The starting design is a nanobody modelled against shikimate kinase from an unclassified Pelagibacteraceae bacterium.

Target: MNKDKERICLIGMPGSGKSTIGKQLSDKLKYSFFDTDEEIEKKEKTKIKDIFLKKGEDYFRSVETDIFNDLMNKNKIVISTGGGLIIKNLKQLKLSFNIYLYCDLDILTQRASRNNLRPLLNKDTSLQMKNLFNERKEIYKSAADITINATDNPKSTINEIIKEISNDN

Starting design: QVQLVESGGGLVQAGGSLRLSCVVSGSISSNYVMGWYRQAPGKQRELVAAIASNGETNYVDSVKGRFTISKDNAKKTVYLQMNSLKPEDTADYFCNLKRIISGFFSVWGQGTQVTVSS

This is the structural model for those sequences.
């Protein structure tokens, strides 16, 4: 008897592909897809940057937790979790089947910087990603029900997830 | 590694002024929000003022018109000019750097105490 998979959460570092993988996985499972950062922006009717500017970090985290708690009342969903959600929501993550998307640190650094018109993939960005990884790697591992290597393309990642979910009846 | 070091706190009489400084050691990305937060004994930490990389600012209502947040990009420093200080401004003041990169990195300083005597 294993955890049911009525609520599947993708956790992992920025750039690990949580939203891309999560959306495609939800399509395969015929589940609804939610991205917690998008849900926050919908509820607050503003961008997350402006939430930090106008209301600060503690307010943002409280809204994030409220949204996550609401999602934990739903079934047949796949959730892409914001990068910092896990810190304050470890207990509630026990209500979902959690997939840690692991990705090589160099690839994560490349993906994290792709938003810029001029890629500033410098030594400082790489060090910041390394420090974040060191801070969070153990918490990701402790919260995960399975760990999936997401370094390769999304298709192989999703196939591996489906295989692991099917084997863990 | 990015570190934030606050300075400028201390004891001041009501009505007085202080200027807090937050020096960033390490590289700052081009897209960020920096803010000053405060925590009085027995209370939750609250936002006081924030400034984005594009210069946009925000203040909590209780400090509007009295406090000014500013930055000096060359010195990698964010300031909080606190005028017309009141005893209720007494708190530990913390600097925060929030990077607007995928994942929204957060770094905190160690804090600096401000005590406003009546």
């Amino acid at each position: 008897m294993n955890k049911d998979k009525e609520r599947i959460c993708l956790i992992g570092m920025p750039g690990s592909g949580k939203s891309t993988i999560g959306k495609q996985l939800s399509d395969k499972l015929k589940y609804s897809f939610f991205d917690t950062d998008e849900e926050i922006e919908k509820k607050e009717k503003t961008k997350i940057k402006d939430i930090f500017l106008k209301k600060g970090e503690d307010y943002f985290r409280s809204v994030e937790t409220d949204i996550f708690n609401d999602l934990m009342n739903k079934n047949k969903i796949v959730i892409s979790t914001g990068g910092g959600l896990i810190i304050k929501n470890l207990k509630q993550l026990k209500l979902s089947f959690n997939i840690y998307l692991y990705c090589d640190l160099d690839i994560l650094t490349q993906r994290a910087s792709r938003n810029n018109l001029r890629p500033l993939l410098n030594k400082d960005t790489s060090l910041q990603m390394k420090n974040l990884f060191n801070e969070r790697k153990e918490i990701y591992k402790s919260a995960a029900d399975i760990t999936i290597n997401a370094t390769d393309n999304p298709k192989s990642t999703i196939n591996e997830i489906i295989k692991e979910i099917s084997n863990d009846n | 590694q990015v570190q934030l070091v606050e300075s400028g706190g201390g004891l001041v009489q009501a009505g007085g002024s202080l200027r807090l400084s937050c020096v960033v050691s390490g590289s700052i990305s081009s897209n960020y929000v920096m803010g000053w937060y405060r925590q009085a004994p027995g209370k939750q930490r609250e936002l006081v003022a924030a400034i984005a990389s594009n210069g946009e600012t925000n203040y909590v209502d209780s400090v509007k018109g009295r406090f000014t947040i500013s930055k000096d990009n060359a010195k990698k420093t964010v300031y909080l000019q606190m005028n017309s200080l009141k005893p209720e401004d007494t708190a530990d003041y913390f600097c925060n750097l929030k990077r607007i990169i995928s994942g929204f990195f957060s770094v905190w300083g160690q804090g600096t105490q401000v005590t406003v005597s009546s």

Numbering runs sequentially along each chain, not by an antibody scheme. The nanobody's framework and CDR2 lie against target residues Lys49 to Asp58, with binder Arg45 pairing with Asp58. From CDR3, Phe104 rests on target Ile48 and Phe52, and Phe105 on target Pro14 and Leu132. Every structure and outcome here is computed, not measured.

## Candidate 1

Is V33Y with F105W expected to enhance or reduce affinity?

Result: Expected to reduce it greatly. No reliable pose emerges. Binder Val33 lay against target Lys49 and Leu53, and both mutations enlarge side chains already in contact, so crowding is plausible.

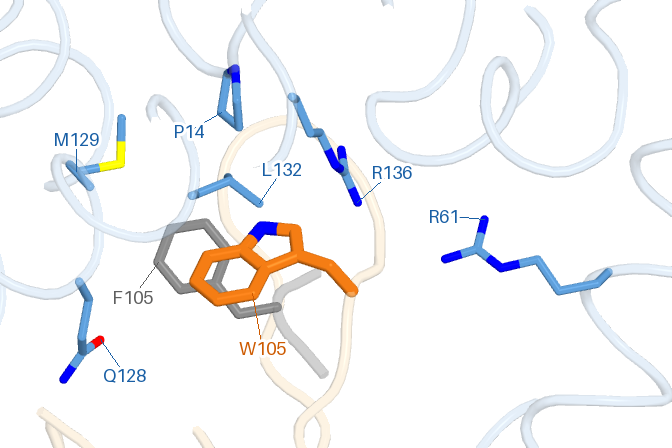
F105W overlaid on the earlier pose near target Pro14 and Leu132, with the old side chain gray, the new orange and target residues blue. These views use one predicted model apiece and draw its polar contacts as dashes; the description keeps to bonds found in a majority of the models.

## Candidate 2

Does S106G make a better predicted binder?

Result: Yes, and this becomes the working design. In CDR3, Ser106 only grazed target Glu57, and glycine makes no consistent contact. The contacts do not explain the gain, though glycine may let the loop bend more easily.

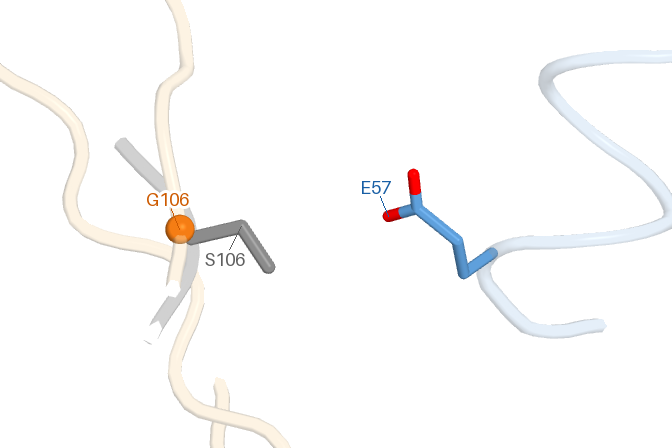
S106G beside target Glu57.

## Candidate 3

After S30A, I101Y and F105D, how well is the nanobody predicted to bind?

Result: Probably far less well. The model cannot place it with confidence. Binder Ile101 touched target Ala112 and Thr125, and Phe105 touched target Leu132. Aspartate is a poor partner for leucine, but no single mutation can be blamed.

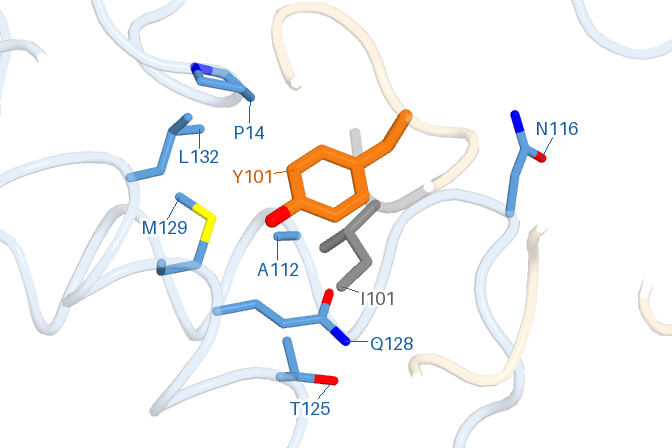
I101Y near target Ala112 and Thr125.

## Candidate 4

Should R99F, I100L and F104D together tighten or loosen predicted binding?

Result: Neither, and the working design stays. Binder Phe99 keeps the contact with target Gln128, and Leu100 adds target Phe52. Asp104 gives up packing on target Ile48, Lys49 and Phe52 for a salt bridge to Arg136 and a hydrogen bond to the Gly84 backbone. Gains and losses may cancel.

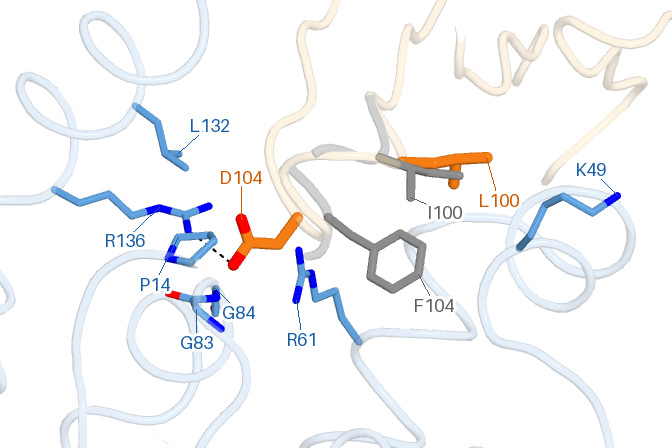
F104D and I100L with target Lys49, Gly84 and Arg136.

## Candidate 5

What is the expected effect of S30Y, N58R and I101R?

Result: Much weaker binding is expected, with no dependable pose. In CDR2, Asn58 hydrogen-bonded to the backbone of target Leu53 and Lys54. Arginine may be too long for that role, and brings positive charge near a lysine, though either other mutation could be responsible.

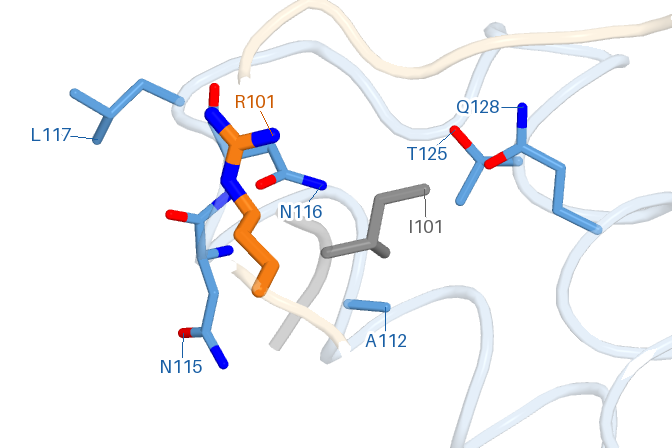
I101R overlaid on the earlier pose near target Ala112 and Thr125.

## Candidate 6

Are S30D, A50L and N58H expected to raise or lower affinity?

Result: Expected to lower it sharply. The complex has no convincing arrangement. Binder Ala50 sat against target Leu53, where leucine may not fit, while Ser30 merely brushed target Asn116 and Arg118. The cause is not isolated.

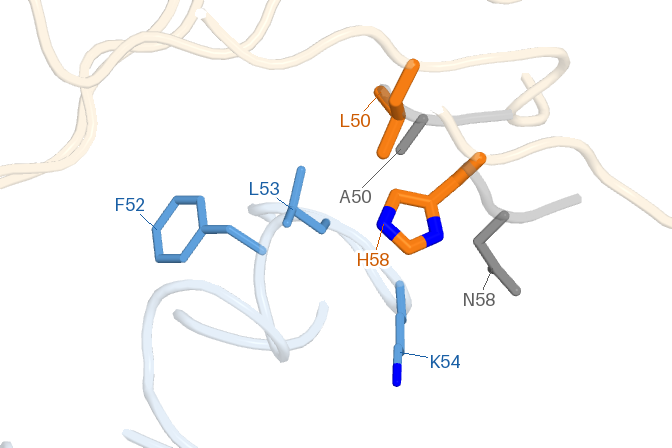
N58H and A50L near target Leu53 and Lys54.

## Candidate 7

Do A52H and S53W make a better predicted binder?

Result: No, a far worse one, without a trustworthy pose. Both small CDR2 residues skimmed target Lys49, and Ala52 also Leu53. Light contact need not mean there is room for rings.

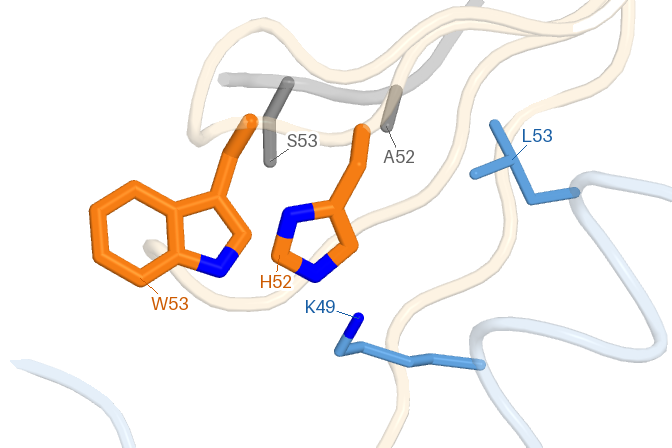
A52H and S53W beside target Lys49 and Leu53.

## Candidate 8

After N54D, N58H and I100L, how well is the nanobody predicted to bind?

Result: Probably better than before, and all three enter the working design. Binder Asp54 turns a glancing contact with target Lys49 into a salt bridge. His58 keeps the packing on target Leu53 and Lys54 and the hydrogen bond to the Lys54 backbone, while Leu100 adds target Phe52.

The pose shifts: binder Glu56 also pairs with Lys49, and Asn96 bonds to target Glu57 as Lys98 loses its salt bridge there. Charge matching plausibly helps, but credit belongs to the set.

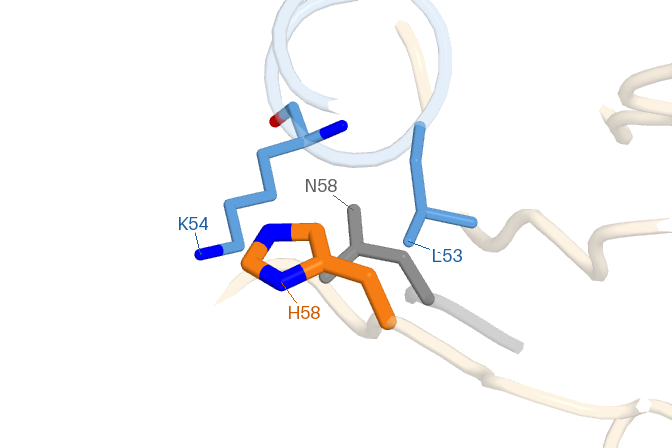
N58H against target Leu53 and Lys54.

## Candidate 9

Should G103Y, F104Y and G106S tighten or loosen predicted binding?

Result: Loosen it. The working design's Gly103 and Gly106 hydrogen-bond through their backbones to target Arg136 and Glu57, and both bonds disappear as the pose moves. Tyr103 reaches target Asp37 and Gly83, but Tyr104 leaves target Gln128, Met129 and Leu132 for Gly83. The new packing apparently fails to compensate.

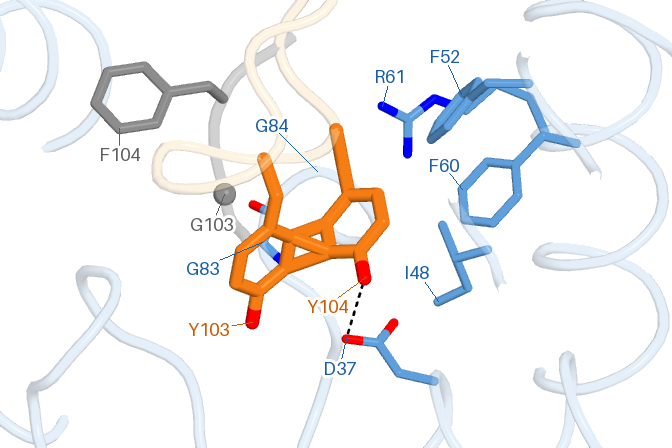
F104Y and G103Y near target Asp37 and Gly83, with the old binder overlaid on the new pose.

## Candidate 10

What is the expected effect of K98N?

Result: Essentially none, so it is not kept. Asparagine removes a positive charge near target Arg61, retains contact with Phe52 and hydrogen-bonds to Glu57. The chemistry looks tidier, yet alone brings no predicted gain.

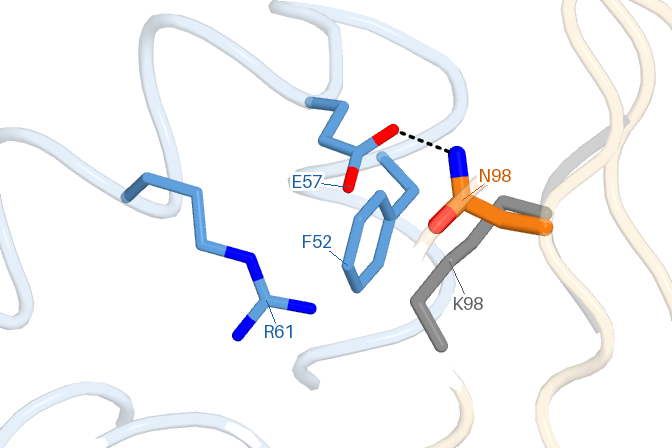
K98N among target Phe52, Glu57 and Arg61.

## Candidate 11

Are H58W, L100K and F105L expected to enhance or reduce affinity?

Result: Expected to reduce it drastically, leaving no credible pose. Lysine at binder position 100 would face target Lys49, a likely repulsion. The other mutations replace His58, a backbone hydrogen-bond partner, and Phe105, which now lies on target Arg61, Gly84, Ile87 and Lys88. Any could contribute.

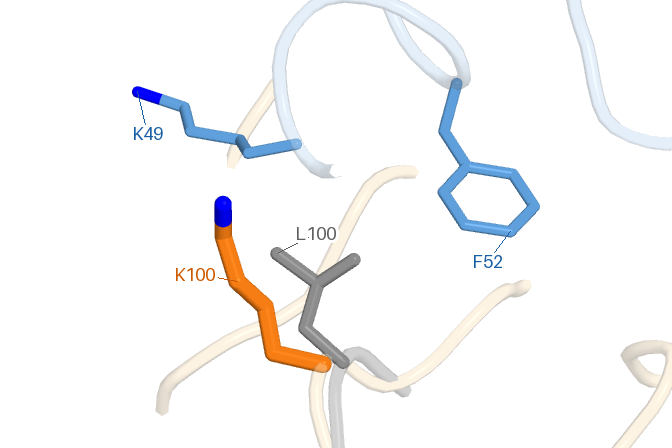
L100K overlaid on the earlier pose beside target Lys49 and Phe52.

## Candidate 12

Do H58Y and K98N make a better predicted binder?

Result: No, a worse one. Binder Tyr58 still covers target Leu53 and Lys54 but loses the backbone hydrogen bond, and Asn98 touches target Glu57 without bonding to it. Since K98N alone was neutral, H58Y is the likelier cause.

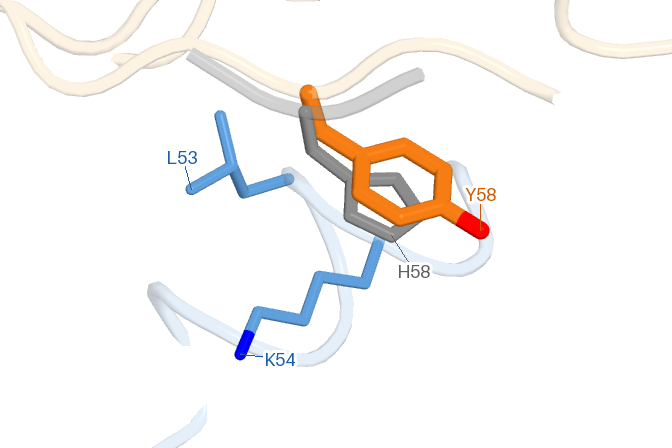
H58Y against target Leu53 and Lys54.

## Candidate 13

After K98N and G103Y, how well is the nanobody predicted to bind?

Result: Probably better, and both join the working design. Binder Asn98 hydrogen-bonds to target Glu57. Tyr103 gives up glycine's bond to target Arg136 but nestles against Asp37, Ile48, Phe52 and Phe60, while its backbone bonds to Arg61 and Gly84. Binder Arg99 also gains a salt bridge to target Glu135.

K98N alone was neutral, so filling this largely hydrophobic site probably drives the gain. Context seems to matter: Tyr103 sat differently in candidate 9, alongside Lys98, Tyr104 and Ser106.

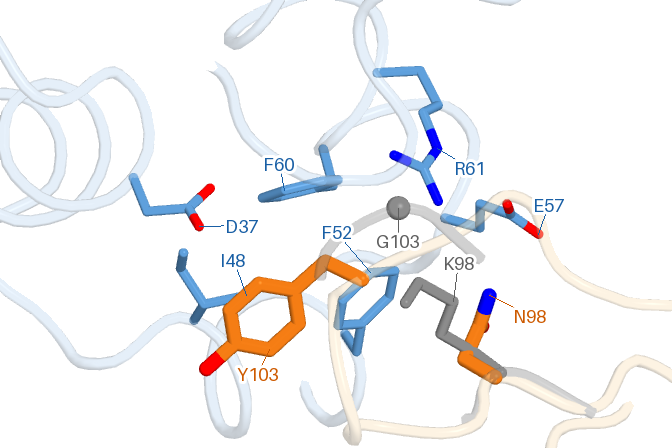
G103Y and K98N near target Ile48, Phe52, Glu57 and Phe60, with the old binder overlaid on the new pose.

## Candidate 14

Should S27K, I101M and G106S tighten or loosen predicted binding?

Result: Loosen it. Binder Lys27 trades contact with target Leu127 for a salt bridge to Asp124, and Ser106 still bonds to target Glu57. However, Met101 loses isoleucine's packing on target Leu132, and the Arg99 bridge to target Glu135 breaks. Reversing the helpful S106G mutation may also cost something.

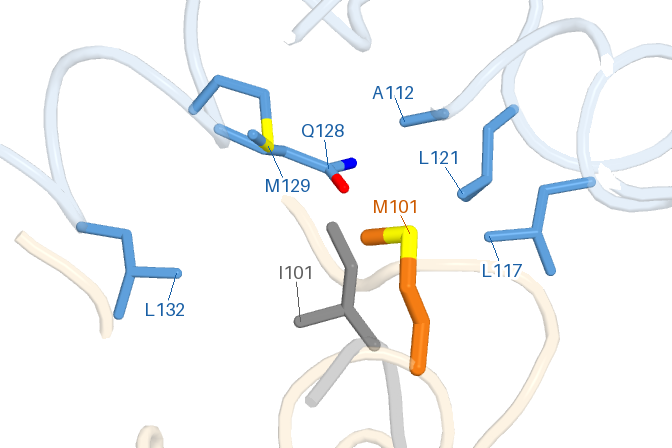
I101M near target Ala112 and Leu132.

## Candidate 15

What is the expected effect of F105Y?

Result: Little or none, and Phe105 stays. Tyrosine retains target Arg61 and Ile87 but not Gly84 or Lys88, suggesting that the ring suffices and the hydroxyl adds nothing.

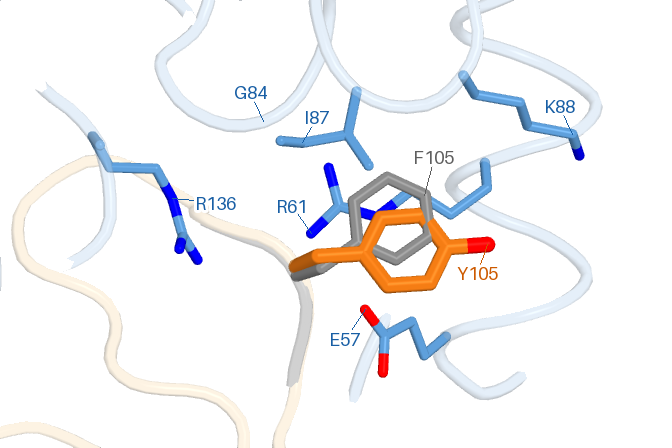
F105Y near target Arg61 and Ile87.

## Candidate 16

Are V33F, I101Y and G106H expected to raise or lower affinity?

Result: Expected to lower it severely, with no well-defined pose. Rings replace binder Val33 against target Phe52 and Leu53, Ile101 against Leu132, and Gly106 beside Glu57. Overcrowding is a reasonable guess.

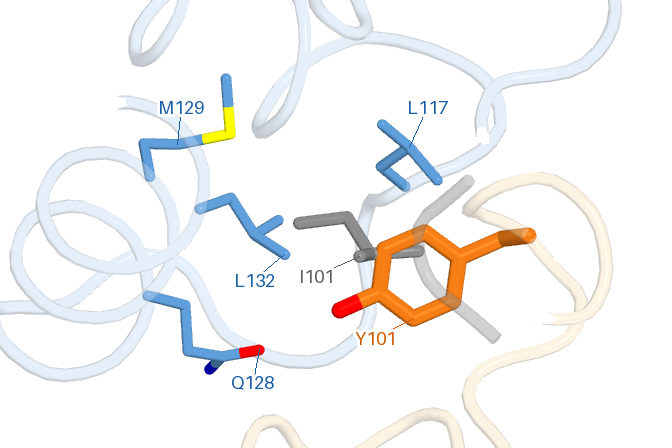
I101Y overlaid on the earlier pose near target Leu132.

## Candidate 17

Does N98I make a better predicted binder?

Result: No, it is about the same, and Asn98 stays. Isoleucine keeps the packing on target Phe52 and Glu57 without the hydrogen bond, and binder Tyr103 loses its bond to target Gly84. Neither bond appears essential.

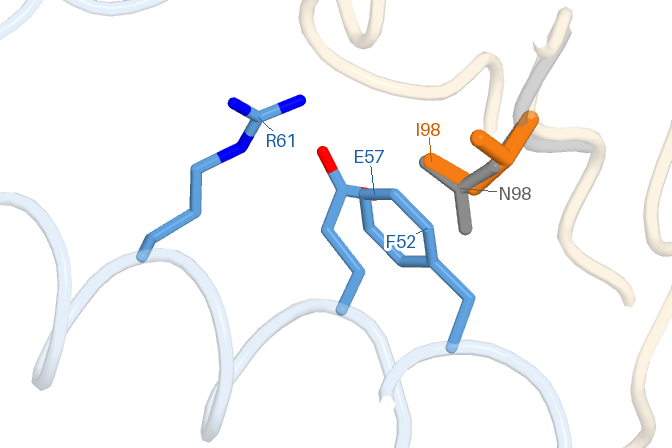
N98I among target Phe52, Glu57 and Arg61.

## What this target wants

The best design is candidate 13, carrying N54D, N58H, K98N, I100L, G103Y and S106G. It has a confidently modelled interface and is predicted to bind far better than the start.

Final design: QVQLVESGGGLVQAGGSLRLSCVVSGSISSNYVMGWYRQAPGKQRELVAAIASDGETHYVDSVKGRFTISKDNAKKTVYLQMNSLKPEDTADYFCNLNRLISYFFGVWGQGTQVTVSS

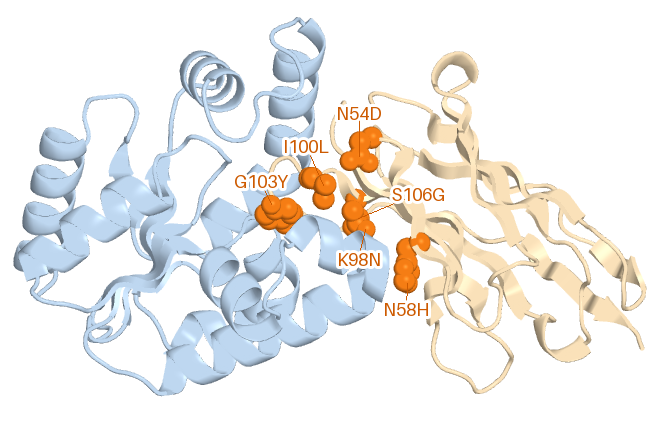
The final complex, with the target pale blue, the binder pale orange and mutated side chains as orange spheres.

The predictions favor a binder that surrounds target Phe52 and Leu53 with compact hydrophobic side chains (Val33, Ala50, Leu100) and seats Tyr103 against target Ile48, Phe52 and Phe60. They favor acids at binder positions 54 and 56 facing target Lys49, and arginines at 45 and 99 facing target Asp58 and Glu135. Position 58 suits a side chain that bonds to the target backbone, such as histidine, 105 suits phenylalanine or tyrosine, and 106 suits glycine. Position 98 is tolerant.

The predictions discourage tyrosine at 58 and serine at 106. Bulky residues at 33, 50, 52 and 53, replacement of Ile101, and positive charge facing target Lys49 also look risky, though these were tried only in combination with other mutations.